# Side-chain replacements in a minibinder against a DUF2147 protein

The starting design was a 76-residue minibinder with three helices, and modelling could not place it with any certainty on its target, a DUF2147 domain-containing protein from Lichenihabitans.

Target sequence, possibly a single domain of the protein: MNIRKCLVALAAGYLMTLAPAYAAPKSVIGTWLTEDDAGRIRIELCKPGSDTICGFVVWMKSIKDDDGKIRLDEKNPDTKKRSRQLLGHELILSLKPNEDDRYAGKIYDADNGKSYDVTLWAEEPNEVRVKGCFLHYLCGSQTWKRVTDLAPGQLIGATGQPNGPRRDTE

Starting binder sequence: QKFSFFRLFIAKILKKMVKNVINMTEEEVRDYIKEFLKDANGSDEEYDKDEVDEFFEMLMEARDEVKEEQEEEEEQ

Structure prediction before any mutation:
């Protein structure tokens, strides 16, 4: 047996055993600052053991509008949800992985109450790319940067708890 | 909500398109949109009416914003 093959196998095994104890090995998991610095999005598995990701607005640069009133999810197509605070809402709606290690599905835009097709992936350890298209041809993209600190007022609780963000379906 | 990248990117593109449609009638704007989508798709296929209508509404909103910005600058 070639000694170089043994060393490569051990290195591969070592890398597998060093896989983090995080909820998933995917690098999109974490809290991300939007490109315009206006929000922090916490991306996590939608359910334990799921391969789909969900993202929640856990921090906003401004939780109040220009009149000093708390921003609400007032354009939500479900009228029962319109009195909920905008802070804590689900932005990334159950994106599914595809064969290119990218996640595809819908992103919710609370400014108009509509959802759009989005692809989300990480090519760098501390950056995610977010690409959305309207009519398949009118596309925009952003780069969100990983954050590991806590901002004032950031929601730190588990999703569904009073000090955490909210699932759209709940 | 300021962190929505989709609106920010689309608004920028739509404002650039506004220069071409600022003095057009609504019918002319719809024709402009149809030609834009045909060029982007590379097809002579007719587009879905709902897609053209949504694009039209977004472009007209951007046009109204540009006109308001121009009026504010003139008042200074």
């Amino acid at each position: 047996m070639n000694i170089r093959k043994c060393l490569v196998a051990l290195a591969a095994g070592y890398l597998m055993t060093l896989a983090p104890a995080y909820a998933a090995p995917k690098s999109v998991i974490g809290t991300w600052l939007t490109e315009d610095d206006a929000g922090r999005i916490r991306i996590e598995l939608c359910k334990p053991g799921s391969d789909t990701i969900c993202g929640f607005v856990v921090w906003m640069k401004s939780i109040k509008d220009d009149d000093g009133k708390i921003r609400l999810d007032e354009k939500n197509p479900d009228t029962k949800k319109r009195s909920r605070q905008l802070l804590g809402h689900e932005l990334i709606l159950s994106l599914k992985p595809n064969e290119d290690d990218r996640y595809a599905g819908k992103i919710y835009d609370a400014d108009n109450g509509k959802s759009y097709d989005v692809t989300l992936w990480a090519e760098e350890p501390n950056e995610v790319r977010v690409k959305g298209c309207f009519l398949h041809y009118l596309c925009g993209s952003q780069t969100w940067k990983r954050v590991t600190d806590l901002a004032p007022g950031q929601l730190i609780g588990a999703t569904g708890q009073p000090n955490g963000p909210r699932r759209d379906t709940e | 909500q300021k962190f929505s990248f989709f609106r920010l990117f689309i608004a920028k593109i739509l404002k650039k398109m506004v220069k071409n449609v600022i003095n057009m009638t609504e019918e002319e704007v719809r024709d402009y949109i149809k030609e834009f989508l045909k060029d982007a798709n590379g097809s002579d296929e007719e587009y879905d009416k709902d897609e053209v209508d949504e694009f039209f509404e977004m472009l007209m909103e951007a046009r109204d914003e540009v006109k308001e910005e121009q009026e504010e600058e003139e008042e200074q």

All structures and effects on binding were computed rather than measured, each outcome being a judgement of a predicted interface. Every trial modified the current lead, initially the starting design, and was compared with it.

## Trial 1: p.Gln1Ser

Carrying p.Gln1Ser, the binder was predicted to attach about as firmly as before. Its N-terminal Ser1 hydrogen-bonded to target Arg71, partly through its backbone, but the starting design offered no reliable contacts for comparison. The replacement was not kept.

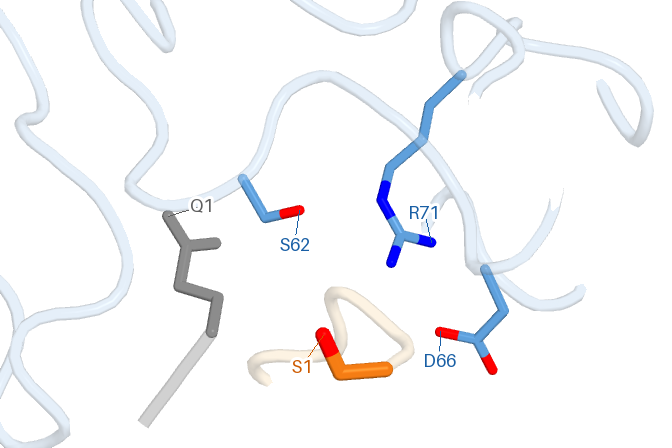
The p.Gln1Ser site, with the old binder laid onto the new pose, the old side chain in gray, the new one in orange and target Ser62, Asp66 and Arg71 in blue. In every panel, a dashed line is a polar contact in that particular model; the discussion ignores those that don't recur across predictions.

## Trial 2: p.Phe9Asp

Predicted engagement of the target by the p.Phe9Asp variant waned. A charged carboxylate replaced an aromatic ring in the first helix, which may have removed useful nonpolar surface, although neither design docked clearly enough to show this. The binder kept Phe9.

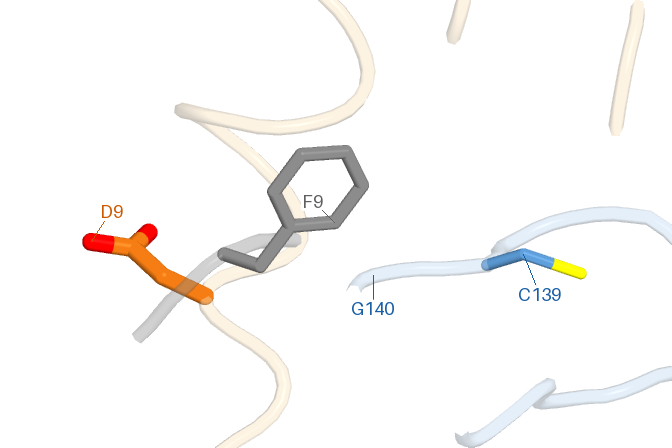
The p.Phe9Asp site with target Cys139 and Gly140.

## Trial 3: p.Gln1Ser and p.Phe5Val

With p.Gln1Ser and p.Phe5Val together, computed binding was essentially unaffected. Valine left a smaller hydrophobic group in the first helix, but the binder's placement remained uncertain, so contacts could not explain the result. Neither replacement was retained.

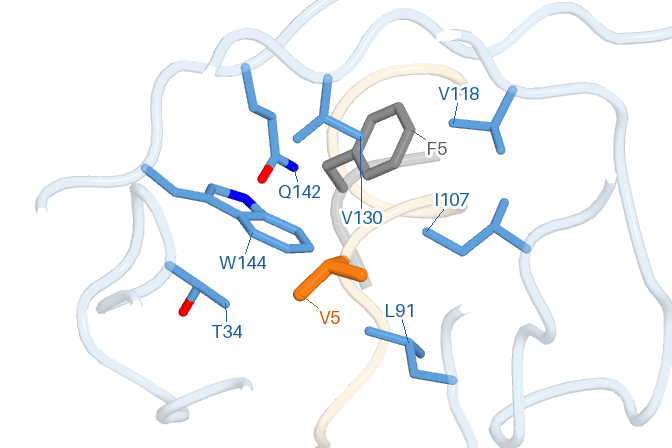
The p.Phe5Val site with target residues including Leu91, Ile107, Val130 and Trp144.

## Trial 4: p.Glu54Ser

The binder bearing p.Glu54Ser was expected to hold the target less firmly. Serine removed both reach and negative charge from this position in the third helix. Either might have mattered, but no dependable pose identified a lost partner. Glu54 stayed.

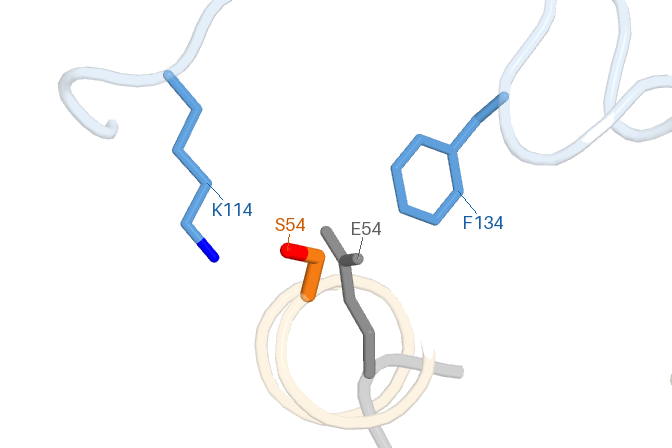
The p.Glu54Ser site with target Lys114 and Phe134.

## Trial 5: p.Ile13Pro and p.Glu74Ala

Modelled engagement intensified with p.Ile13Pro and p.Glu74Ala, and this variant became the current lead. The binder now took up a definite position, with Pro13 of its first helix resting against target Leu138. Ala74, in the third helix, made no consistent contact.

Proline lacks a backbone amide hydrogen and often bends a helix, so it may have reshaped the binding face. Neither replacement was tested alone, however, and the gain belonged to the pair.

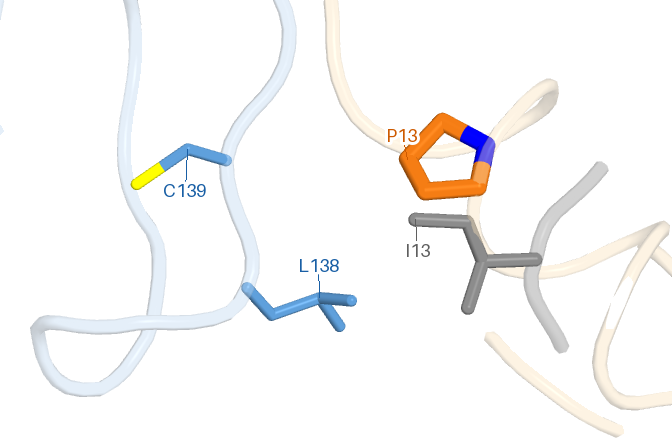
The p.Ile13Pro site with target Leu138 and Cys139.

## Trial 6: p.Gln1Ser

On the new lead, p.Gln1Ser left predicted binding about the same. Gln1 had rested against target Asp111, whereas Ser1 hydrogen-bonded to it. Binder Phe9 gained a backbone hydrogen bond with target Gly140, while binder Leu14 lost touch with target Leu138. These shifts may have offset one another, and the replacement was set aside.

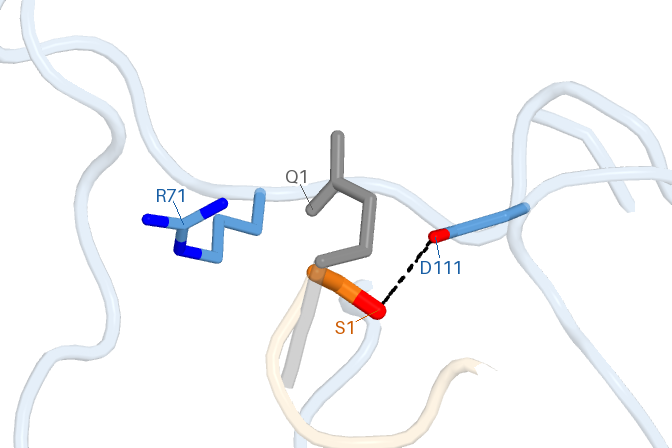
The p.Gln1Ser site with target Arg71 and Asp111.

## Trial 7: p.Phe3Leu and p.Phe5Leu

Carrying p.Phe3Leu and p.Phe5Leu, the binder was predicted to attach less firmly. Phe3, in the N-terminal loop, had covered target Gly39, Val57 and Met60, but Leu3 only grazed Asp111. Phe5 had lain among target residues including Ile107, Tyr116 and Phe134, whereas Leu5 met Leu91, and binder Phe6 took over part of the vacated surface. The smaller leucines probably filled this largely nonpolar region less well, though their separate effects were unknown. Both phenylalanines stayed.

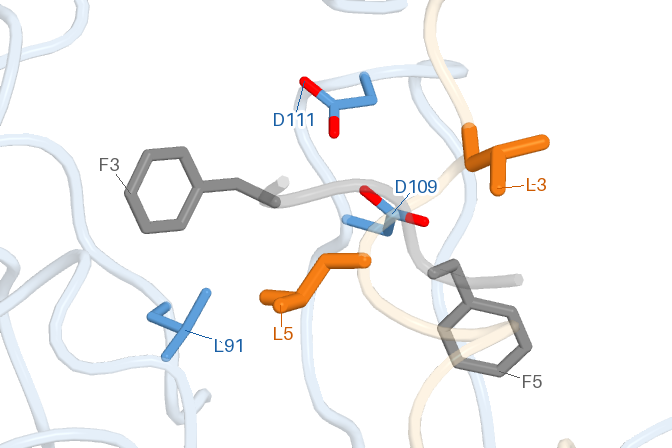
The p.Phe5Leu and p.Phe3Leu sites with target Leu91, Asp109 and Asp111, the old binder laid onto the new pose.

## Trial 8: p.Phe5Met and p.Glu54Asp

Computed engagement by the variant with p.Phe5Met and p.Glu54Asp weakened. Met5 left the patch that the ring had occupied and lay against target Thr34, Leu91 and Trp144. Asp54 preserved the glutamate's salt bridge to target Lys114 and contact with Phe134, but lost its hydrogen bond and packing with Tyr116, plausibly because it was a methylene shorter. Either change could have been responsible, and neither was kept.

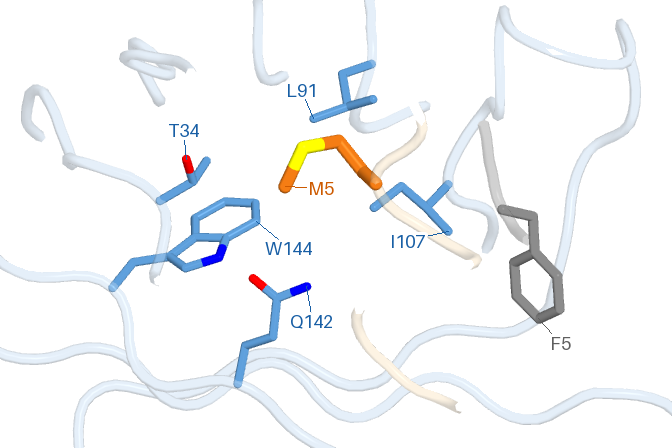
The p.Phe5Met site with target Thr34, Leu91, Ile107, Gln142 and Trp144, the old binder laid onto the new pose.

## Trial 9: p.Phe55Asp

With p.Phe55Asp, predicted binding suffered severely. Phe55, in the third helix, had nestled against target Phe134, Leu135 and Leu138, and the variant could no longer be placed reliably. Burying a carboxylate against such oily side chains would strip its water without supplying polar partners, a likely reason for the loss. The current lead stood.

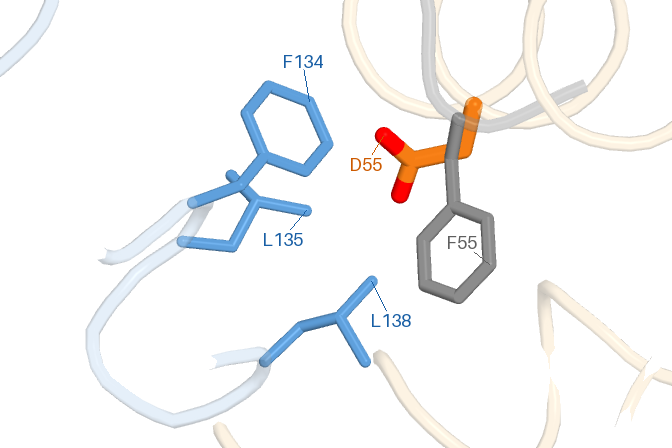
The p.Phe55Asp site with target Phe134, Leu135 and Leu138, the variant laid onto the earlier design's pose.

## Trial 10: p.Gln1Ser and p.Phe9Tyr

The binder bearing p.Gln1Ser and p.Phe9Tyr was expected to hold less firmly. In the current lead, Gln1 touched target Asp111 and Phe9 lay across strand residues including Ile107, Val130, Gly132 and Gly140; the variant had no settled position. Because p.Gln1Ser alone had been neutral on this lead, tyrosine was the likelier cause, its hydroxyl perhaps too polar or bulky for the site. Both replacements were dropped.

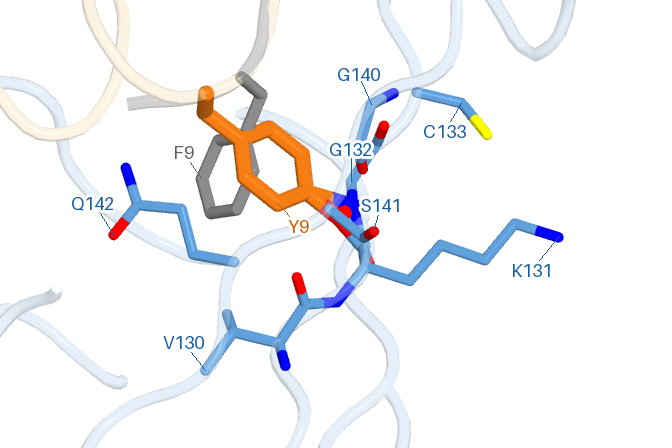
The p.Phe9Tyr site with target residues including Val130, Gly132, Gly140 and Ser141.

## Trial 11: p.Phe9Lys and p.Leu37Arg

Modelled engagement fell sharply with p.Phe9Lys and p.Leu37Arg. Positive charges replaced both the ring on the target's strands and a second-helix leucine that had leaned on target Tyr137, and the docking became uncertain. Both sites plausibly preferred nonpolar partners, but the damage could not be apportioned. The variant was discarded.

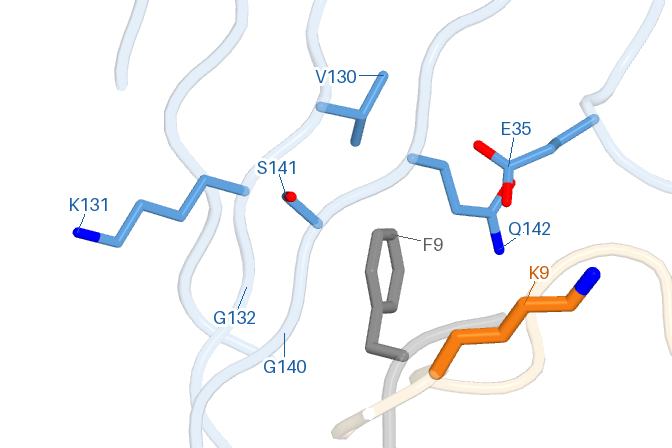
The p.Phe9Lys site with target residues including Glu35, Val130, Lys131 and Gln142.

## Trial 12: p.Phe55His

Computed binding suffered with p.Phe55His. Histidine gave up the phenylalanine's contacts with target Phe134, Leu135 and Leu138, instead touching and hydrogen-bonding to Tyr137, which binder Asn41 no longer engaged. Binder Phe9 gained a backbone hydrogen bond with target Gly140. The new polar bonds apparently did not repay these losses, and Phe55 was retained.

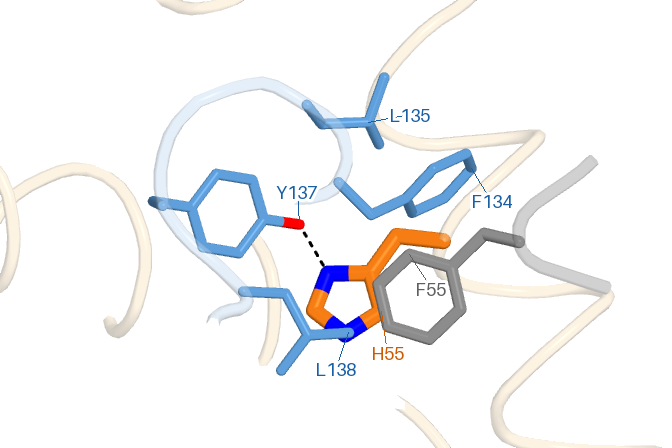
The p.Phe55His site with target Phe134, Leu135, Tyr137 and Leu138.

## Trial 13: p.Ser4Gln and p.Phe55Gln

Carrying p.Ser4Gln and p.Phe55Gln, the binder was predicted to attach far less firmly. The replacements removed a loop serine that had hydrogen-bonded to target Asp111 and the ring that had covered the patch around target Leu135, leaving no trustworthy pose. The result agreed with the other polar replacements of Phe55, although Gln4 may have contributed. Neither was carried forward.

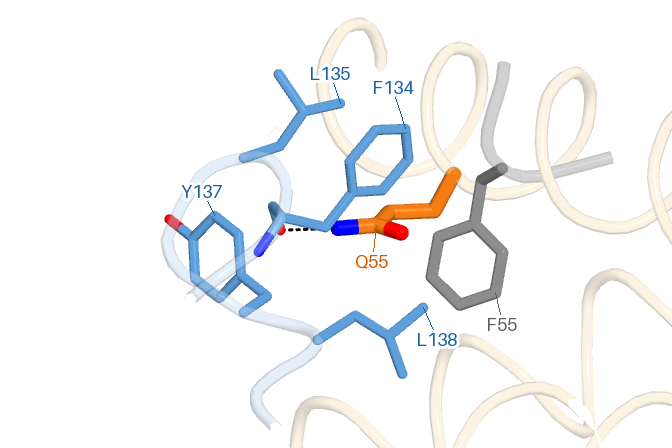
The p.Phe55Gln site with target Phe134, Leu135, Tyr137 and Leu138.

## Trial 14: p.Phe9Ile

Predicted engagement by the p.Phe9Ile variant intensified, making it the current lead. Isoleucine kept the ring's contacts with target Val130, Gly132, Gly140 and Ser141, gave up Ile107 and Lys131, reached Gln142 and formed a backbone-to-backbone hydrogen bond with Ser141. A smaller side chain that remained hydrophobic may have let the helix sit closer to the strand.

Neighbouring binder residues also shifted. Phe3 exchanged target Gly39 for Leu86, Phe5 exchanged target Ile107 for Thr34, and Ser4 gained a hydrogen bond to target Asp109.

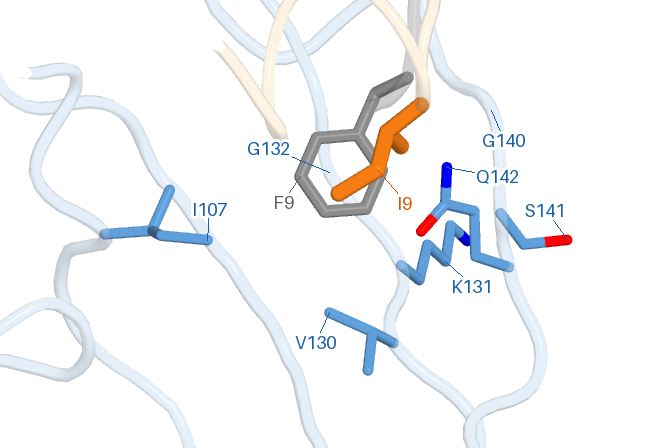
The p.Phe9Ile site with target residues including Ile107, Val130, Ser141 and Gln142.

## Trial 15: p.Glu51Asp

Modelled binding was essentially unaffected by p.Glu51Asp. Both acids touched target Leu135 from the third helix, suggesting that this contact did not need glutamate's extra length. A new hydrogen bond from the backbone of binder Gln1 to target Arg71 brought no evident benefit, and Glu51 stayed.

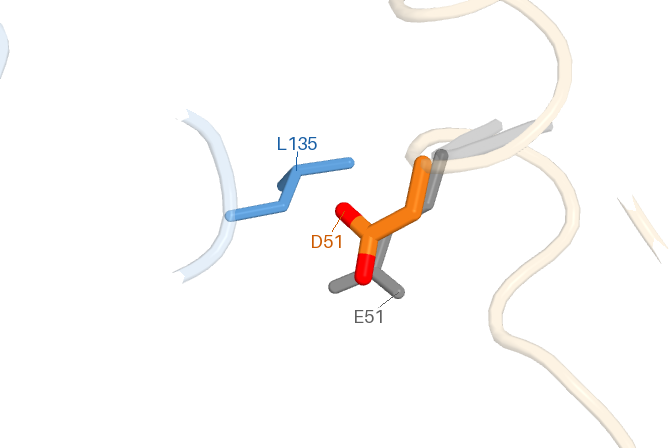
The p.Glu51Asp site with target Leu135, the old binder laid onto the new pose.

## Trial 16: p.Ile10Met and p.Leu14Ile

With p.Ile10Met and p.Leu14Ile in its first helix, the binder was expected to attach less firmly. Ile10 had touched target Phe134, and Met10 additionally reached Leu138 and Cys139. Ile14 met target Leu138 just as leucine had. The contacts grew more extensive and so did not explain the decline. The pair was rejected.

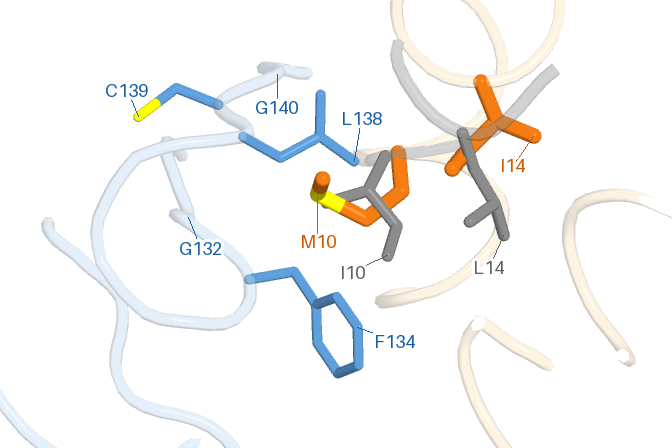
The p.Ile10Met and p.Leu14Ile sites with target Gly132, Phe134, Leu138, Cys139 and Gly140.

## Trial 17: p.Gln1Ser

Computed engagement strengthened when p.Gln1Ser was added to the design containing Ile9, and the variant became the current lead. Gln1 had brushed target Asp66, Arg71 and Asp111, and Ser1 made similarly faint contact with Asp65, Asp66 and Arg71. Further along the binder, Phe3 and Phe5 both reached target Ala38 and the Phe3 backbone hydrogen-bonded to target Asp111, while Phe5 and Ile9 parted from target Ile41 and Gly140, respectively.

Since the same replacement had been neutral on earlier leads, any benefit probably depended on how the surrounding segment settled in this one.

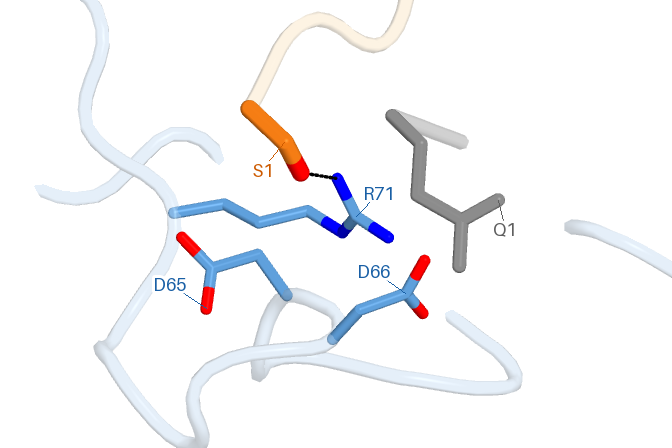
The p.Gln1Ser site with target Asp65, Asp66 and Arg71, the old binder laid onto the new pose.

## Trial 18: p.Asp50Glu

With p.Asp50Glu, predicted binding was about the same. Neither acid made lasting contact with the target from this third-helix position, consistent with the neutral result, although binder Pro13 newly touched target Cys139. The replacement was not adopted.

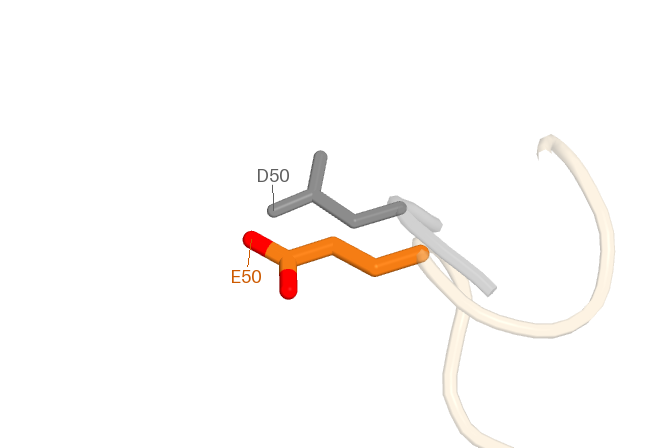
The p.Asp50Glu site, with no target residue near enough to be drawn.

## The design with p.Gln1Ser, p.Phe9Ile, p.Ile13Pro and p.Glu74Ala

The best design overall came from trial 17. It had a confidently modelled interface and was predicted to bind far better than the starting design.

Final binder sequence: SKFSFFRLIIAKPLKKMVKNVINMTEEEVRDYIKEFLKDANGSDEEYDKDEVDEFFEMLMEARDEVKEEQEEEAEQ

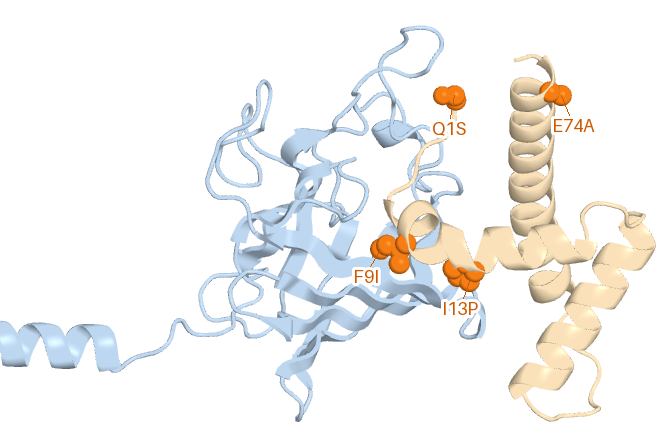
The whole final complex, with the target in pale blue, the binder in pale orange and side chains that differ from the start as orange spheres.

The predictions favored a broad hydrophobic face with polar contacts alongside it. In the final model, binder Phe3 lay against target Met60 and Leu86, Phe5 against Val57 and Leu91, and Phe6 against Ile107, Tyr116 and Phe134. Keeping rings at positions 3 and 5 appeared preferable once the binder docked, though this rested on paired replacements. Position 9, beside target Ser141 and Gln142, did best with compact, nonpolar isoleucine. Pro13, against target Leu138 and Gly140, was supported only together with Ala74, and Ser1 helped only once Ile9 was present.

In the third helix, the predictions favored phenylalanine at position 55 for target Phe134, Leu135 and Leu138, and glutamate at position 54, long enough to reach both target Lys114 and Tyr116. Binder Ser4 and Arg7 supplied polar and positively charged partners for target Asp109 and Asp111, while binder Phe36, Leu37, Ala40 and Asn41 gathered around target Tyr137, although none of these was tested alone. The changes to avoid, by these predictions, were charged or polar side chains at positions 9 and 55 and probably any shortening of Glu54. Extra contacts or hydrogen bonds alone did not ensure better predicted binding.